The starting design was a 114-residue nanobody (VHH) set against a bacterial DUF2442 domain-containing protein.

Target sequence: MKPHHHVSDLKFENDFLIVTIDGETKRYALKEISPILLNAPTAARNIFDISPSGYGIHWPVLDEDISIDGLLGIRHAPHRKKESALSNRLAQ

Starting binder: QVQLVETGGGLVQPGGSLRLSCTASGFTFSYAIMTWYRQAPGKQRELVAVIVIRDGITNYTDSVRGRFTISRDNTKNMVYLQMNSLKPEDTAVYYCNVVGNKSWGQGTQVTVSS

Predicted starting complex, target first:
């Protein structure tokens, strides 16, 4: 487990989330990770914040969060906060 | 108390243009994410455009991309929707909102018809 992840190049293709985490490009089916994102309009999907700590991704229009450790399958004690990462916002 | 007032709707011919305005109050505008939605008769309200006020980053639903432009004026706490190349399927009541707010203003009617 890392206390901090480098997250970049987030995009959506064919109902998959594509993202680079710690230098490795990962592909996640939206139906498995977020039905909210699966059913969301493109404009809402493309406005997101990546936490500066590399802890998670937040979609403010949808009020949806995905943790990076959750994507990687790393388990932690249950504790969750929303964070703003305005400097990393990407519109595609 | 969030207040949203939409203006600028009207009747236009196909291919025409309109500019909608949204006056917003009751929240810190510079931190807001502002939206335009529309609702045609018998249909669900749908997202049209989004703007992040601090950064000016925008996004659009596919059906309006290249024709509609969302913008803001931070000094007046206003958001605009410039609608060009209008089509009959753009006919709807248009609403602005701020992310996180569940209440809606009156909206402004846009009718595209010959």

Residues are numbered sequentially along each chain, not by an antibody scheme. All structures and outcomes here were computed, and none was measured.

The binder sat on a mostly nonpolar patch. In CDR2, V50 lay against target loop residues I47 and V61, V52 against target I47, and N59 against target A43, N46 and I47, the first two of them helical. I33 in CDR1 rested on target P60, and V99 in CDR3 covered target P60 and V61. Framework residue L47 met target P41, A43 and A44. Each step edited the best design so far, called the template.

## Step 1: I33D

Aspartate replaced the CDR1 isoleucine that rested on target P60. I33D left the nanobody a far weaker predicted binder, with no reliable placement on the target. A carboxylate is costly to strip of water, and a proline ring probably offered nothing in return.

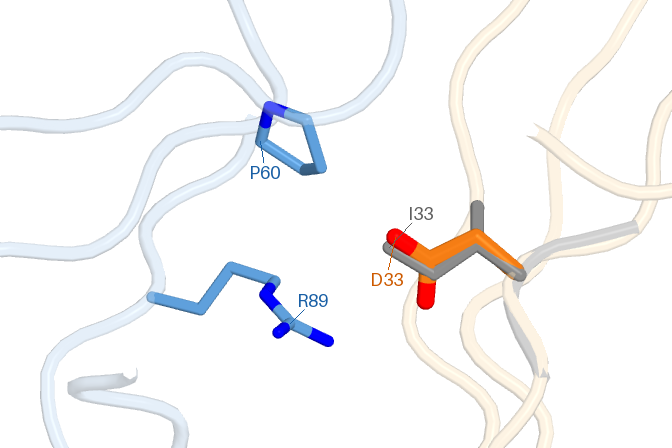
I33D laid onto the template's pose near target P60 and R89, with the old side chain gray, the new one orange and target residues blue. The close-ups each come from a single predicted structure, whose polar contacts are dashed; the text follows the consensus of the predictions, so the two can differ.

## Step 2: N59Y

Binder N59, in contact with target A43, N46 and I47, became tyrosine. Predicted affinity decreased relative to the template. The variant's position was too uncertain to assign contacts, but a rigid aromatic ring may have fitted poorly against the target helix.

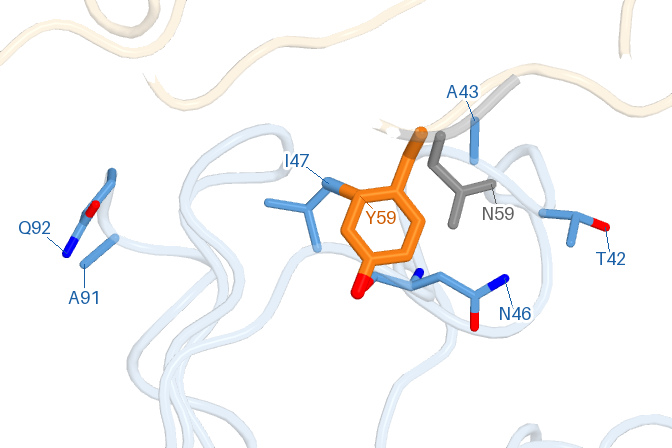
N59Y beside target A43, N46 and I47.

## Step 3: V50I/I57M

Two CDR2 residues changed: V50, which lay against target I47 and V61, and I57, which only grazed target I47. In the model, V50I/I57M seemed unfavorable to binding, and no dependable pose emerged. The extra carbon at position 50 may have crowded the interface, though the methionine could also have been responsible.

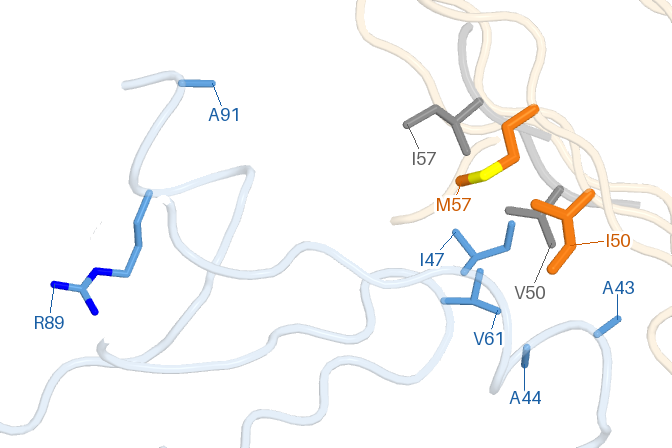
V50I/I57M with target A43, A44, I47 and V61.

## Step 4: N59Q

This edit lengthened by one methylene the amide side chain facing target A43, N46 and I47. With N59Q in place, the binder was predicted to outbind the template. Q59 kept those neighbors and made a hydrogen bond to target N46. The longer, more flexible chain probably settled more comfortably along the helix. N59Q was carried forward.

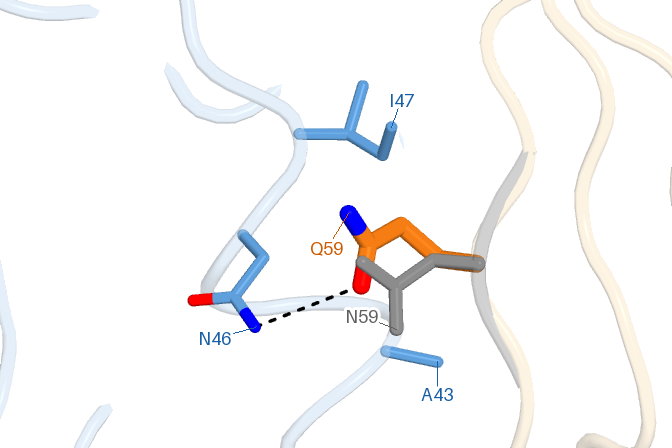
N59Q against target A43, N46 and I47, with the old binder laid onto the new pose.

## Step 5: R54K

R54 in CDR2, which had no lasting contact with the target, became lysine. The R54K variant was expected to keep roughly the template's affinity. K54 found no steady partner either, so trading one positive side chain for another probably changed little. The template retained R54.

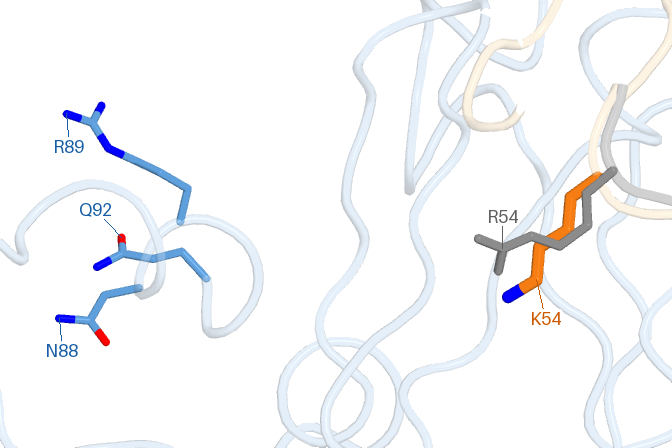
R54K with target N88, R89 and Q92.

## Step 6: V50T/R54L/D55R

In the current template, binder V50 lightly brushed target A43, I47 and V61, while its CDR2 neighbors R54 and D55 had no consistent partners. V50T/R54L/D55R made for a much weaker binder in the prediction, one that could not be docked with confidence. A hydroxyl facing nonpolar residues may have been costly, but so may the rearranged charges on the loop.

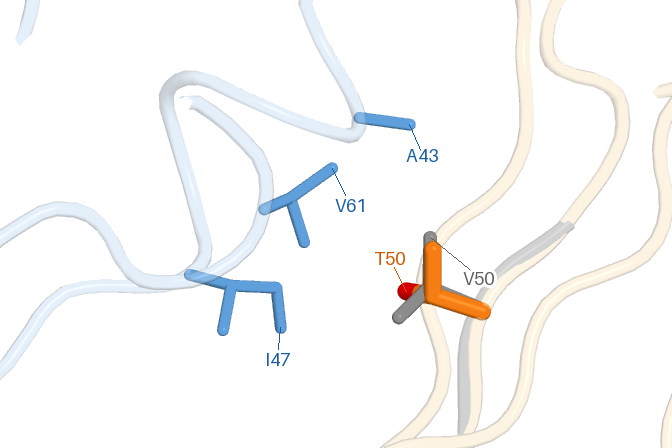
V50T laid onto the template's pose beside target A43, I47 and V61.

## Step 7: Y31F

The edit removed the hydroxyl from Y31, a CDR1 residue that did not steadily touch the target. Computed affinity about matched the template's. F31 also stayed out of contact, suggesting that the hydroxyl had no part in the interface. The edit was not kept.

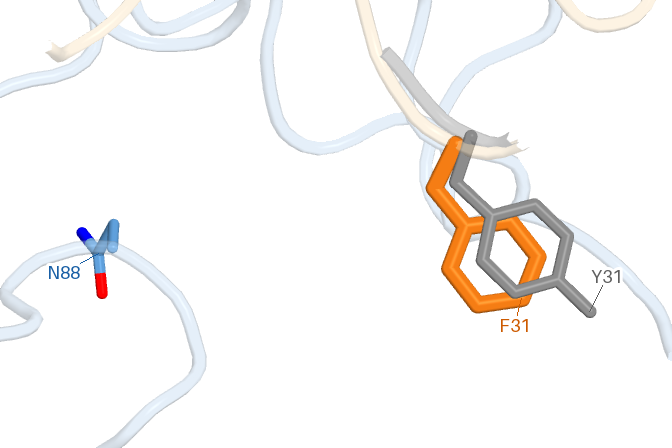
Y31F with target N88.

## Step 8: Q59V

Valine replaced binder Q59, which lay along target A43, N46 and I47 and hydrogen-bonded to N46. Placed in the template, Q59V seemed strongly unfavorable to predicted binding, and the pose became uncertain. Short, branched and nonpolar, valine probably could reproduce neither the reach nor the polar tip of glutamine.

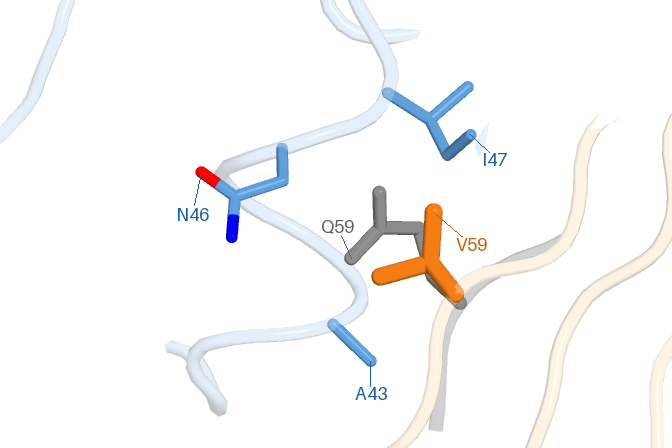
Q59V facing target A43, N46 and I47.

## Step 9: I33L/D55I/V99W

These edits spanned all three CDRs. Binder I33 had rested on target P60, binder V99 on target P60 and V61, and binder D55 on nothing consistently. With I33L/D55I/V99W in place, the modelled binder fell far short of the template and had no trustworthy pose. Tryptophan may have been too bulky for valine's place against the target loop, although its effect could not be separated from the other two.

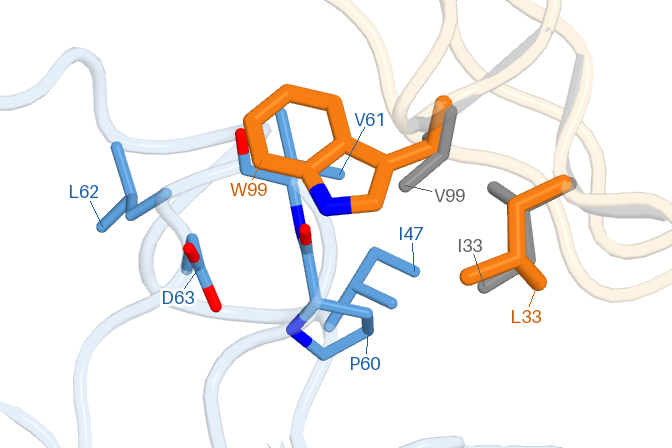
V99W and I33L laid onto the template's pose near target I47, P60, V61 and D63.

## Step 10: Y31D/I57V/Q59N

Binder Q59, with its packing on target A43, N46 and I47 and its hydrogen bond to N46, reverted to asparagine. Alongside it changed Y31, which was out of contact, and I57, which skimmed target I47. The Y31D/I57V/Q59N variant was predicted to lose affinity.

The contacts did not explain the loss. D31 stayed unengaged, V57 still skimmed target I47, and N59 kept both the packing and the hydrogen bond. That bond was therefore not unique to glutamine.

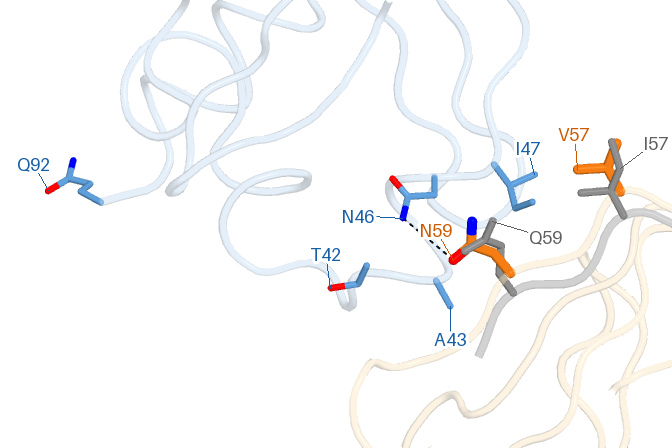
Q59N and I57V with target A43, N46 and I47.

## Step 11: V52E

Glutamate replaced the CDR2 valine that leaned on target I47. V52E left the nanobody a weaker binder by prediction. E52 still lay against the same residue, so the likely cost was holding a charged group beside a hydrophobic side chain.

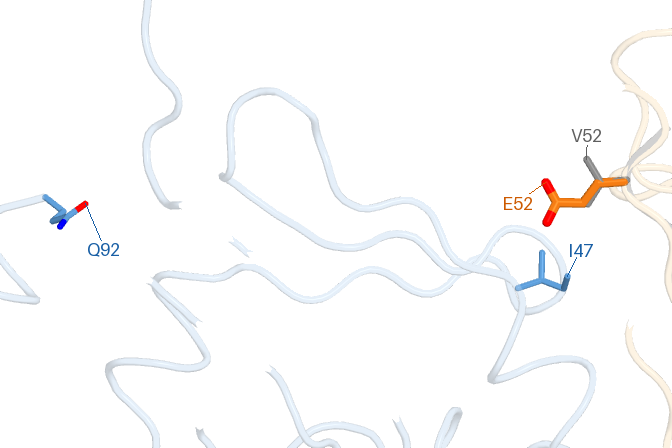
V52E with target I47 and Q92.

## Step 12: I57K/V99A/G100K

Binder I57 had only a glancing contact with target I47. In CDR3, V99 covered target P60 and V61, and G100 had no steady partner. With I57K/V99A/G100K on the binder, predicted affinity increased relative to the template.

K57 packed against target I47 and hydrogen-bonded to the backbone of target N46. K100 reached target H58, P60 and the strand residue D63, with a hydrogen bond to H58. A99 kept only target P60, while binder V50 now sat firmly on target V61. The long lysines plausibly widened the interface by adding polar contacts around its nonpolar center, but no single edit could be credited. All three joined N59Q in the template.

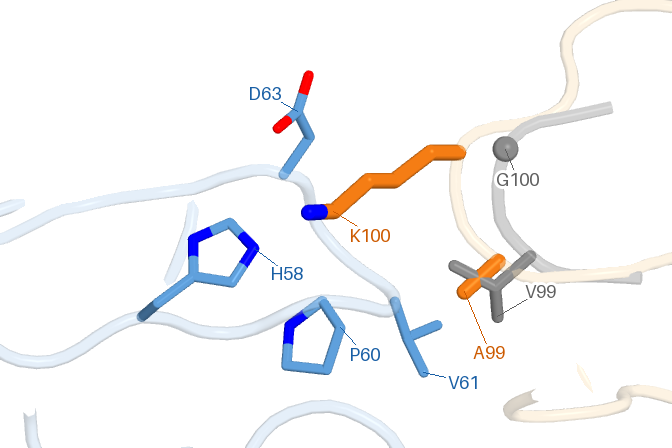
V99A and G100K with target H58, P60, V61 and D63.

## Step 13: I33V

Binder I33, which by now touched target I47 as well as P60, was shortened by one carbon. In this template, I33V seemed favorable to modelled binding. V33 touched only target P60, so added contact did not account for the gain. A smaller side chain that was still nonpolar and branched may have let the surrounding residues seat better. I33V was carried forward.

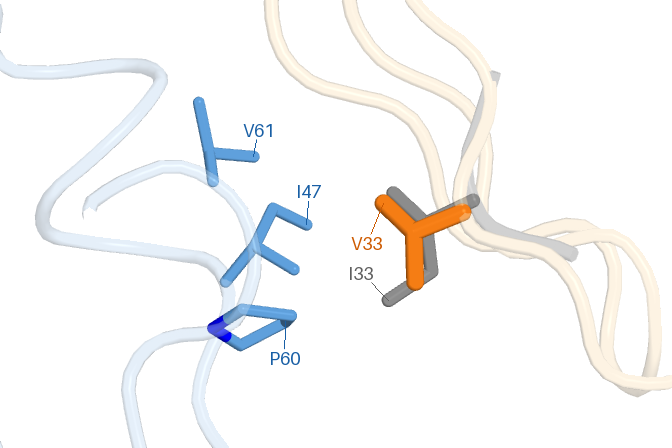
I33V near target I47, P60 and V61.

## Step 14: V52P

Proline took the place of binder V52, which still leaned on target I47. With V52P in place, the binder was predicted to underperform the template by a wide margin, and its placement was unreliable. Proline is nonpolar, but it removes a backbone NH and restricts the chain, which may have distorted CDR2.

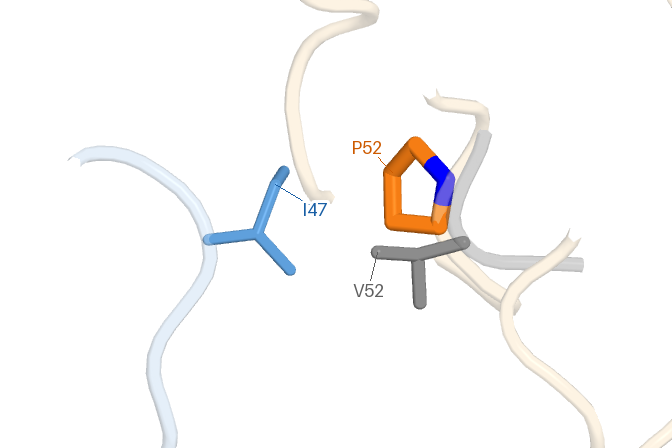
V52P laid onto the template's pose next to target I47.

## Step 15: Q59V

The valine edit recurred in the newer template, where Q59 still met target A43, N46 and I47 and hydrogen-bonded to N46. The Q59V variant was computed to lose a great deal of affinity, again without a dependable pose. The contacts gained elsewhere since step 8 apparently could not make up for a short, branched residue here.

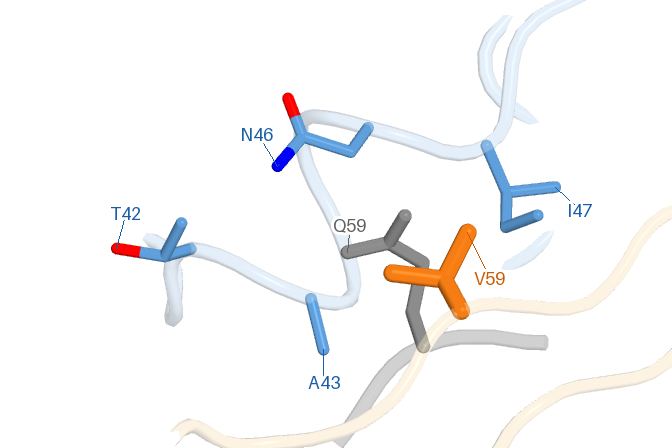
Q59V with target T42, A43, N46 and I47.

## Step 16: V50L/V52P

Both CDR2 valines on target I47 were replaced, including V50, which also touched target V61. V50L/V52P left a far weaker predicted binder with no well-defined position on the target. V52P alone had already caused a large loss in this template, so the step said little about leucine at position 50.

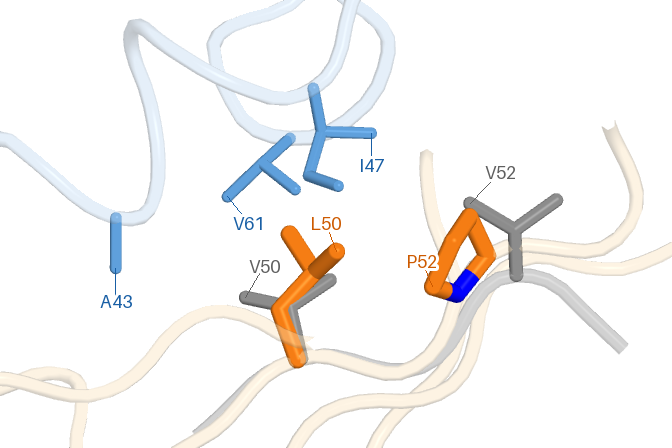
V50L/V52P laid onto the template's pose by target A43, I47 and V61.

## Step 17: V33G/V52W/K57T

Binder V33 had rested on target P60, and binder V52 and K57 on target I47, with the lysine also bonded to the backbone of target N46. For V33G/V52W/K57T, computed affinity dropped sharply relative to the template, and no new contacts could be trusted. Glycine removed a packing side chain, tryptophan added bulk, and threonine lacked lysine's reach. Any of these could have contributed.

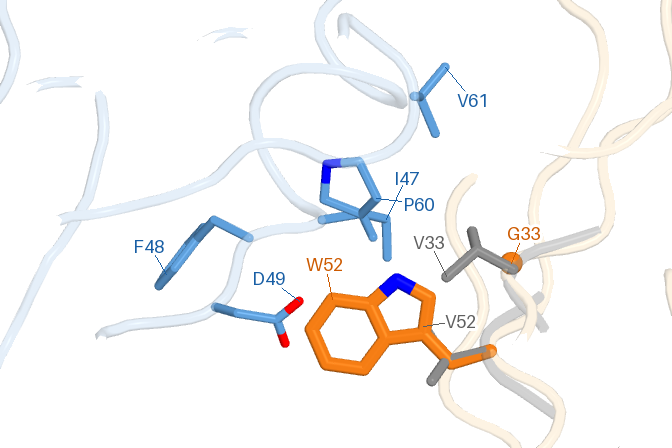
V52W and V33G laid onto the template's pose near target I47, F48, D49, P60 and V61.

## Step 18: K57R/A99P

Binder K57 lay on target I47 and hydrogen-bonded to the backbone of target N46, while binder A99 touched target P60. Placed in the template, K57R/A99P seemed favorable to predicted binding.

R57 exchanged the lysine's contacts for a hydrogen bond to the backbone of target F48 and a salt bridge with target D49. P99 covered target P60 and V61, and T35 in CDR1 also came against target V61. Binder K100 gained a salt bridge with target D63 but lost its hydrogen bond to target H58, and binder Q59 lost its bond to target N46. The charge pairs and added packing probably outweighed those losses, though neither edit was tested alone. Both were kept.

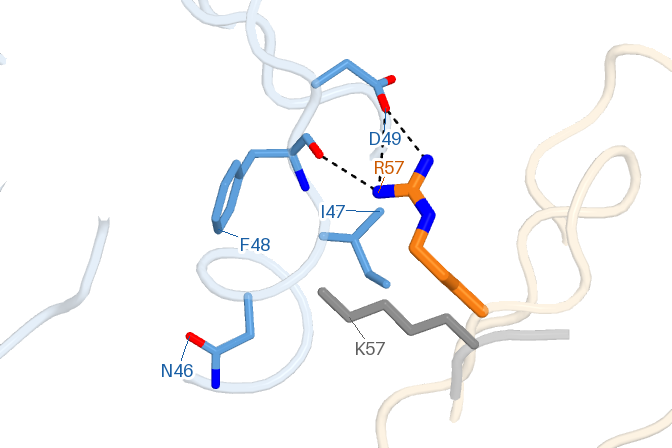
K57R with target N46, I47, F48 and D49.

## The resulting design

The best design overall carried I33V/I57R/N59Q/V99P/G100K relative to the start. It was predicted to bind far better than the starting nanobody, and its interface was modelled with confidence.

Final binder: QVQLVETGGGLVQPGGSLRLSCTASGFTFSYAVMTWYRQAPGKQRELVAVIVIRDGRTQYTDSVRGRFTISRDNTKNMVYLQMNSLKPEDTAVYYCNVPKNKSWGQGTQVTVSS

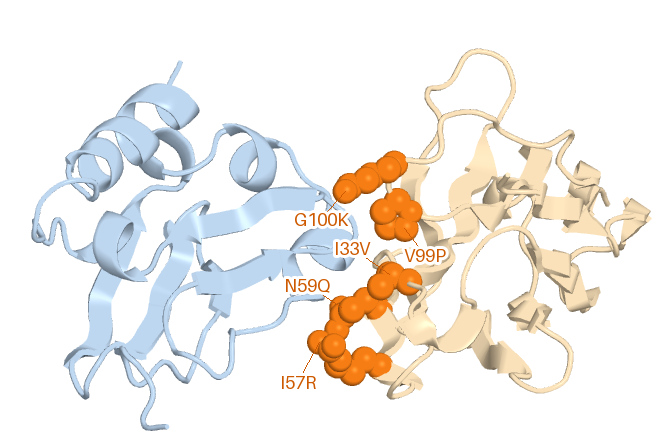
The whole final complex, with the target pale blue, the binder pale orange and the side chains that differ from the start as orange spheres.

## What this target wants

The predictions favored compact nonpolar side chains over target I47, P60 and V61, supplied by binder V33, V50, V52 and P99, with T35 alongside. Valine was preferred to isoleucine at position 33. At the target helix, binder position 59 did best as glutamine, a flexible polar residue whose advantage did not seem to rest on a hydrogen bond alone. Binder L47 covered target P41, A43 and A44 but was never varied.

Around that center, the predictions favored designs with long, positive side chains reaching acidic residues: binder R57 to target D49, and binder K100 to target D63. These, like P99, arrived in combined edits, so their separate worth remained unknown. Conservative edits at binder positions 31 and 54, which had no steady contacts, made little difference.

The single edits argued against an acid at binder position 33 or 52, proline at 52, and valine or tyrosine at 59. Tryptophan at 52 or 99, glycine or leucine at 33, and every replacement tried for V50 appeared only in combinations predicted to bind worse, so the case for avoiding them was less direct.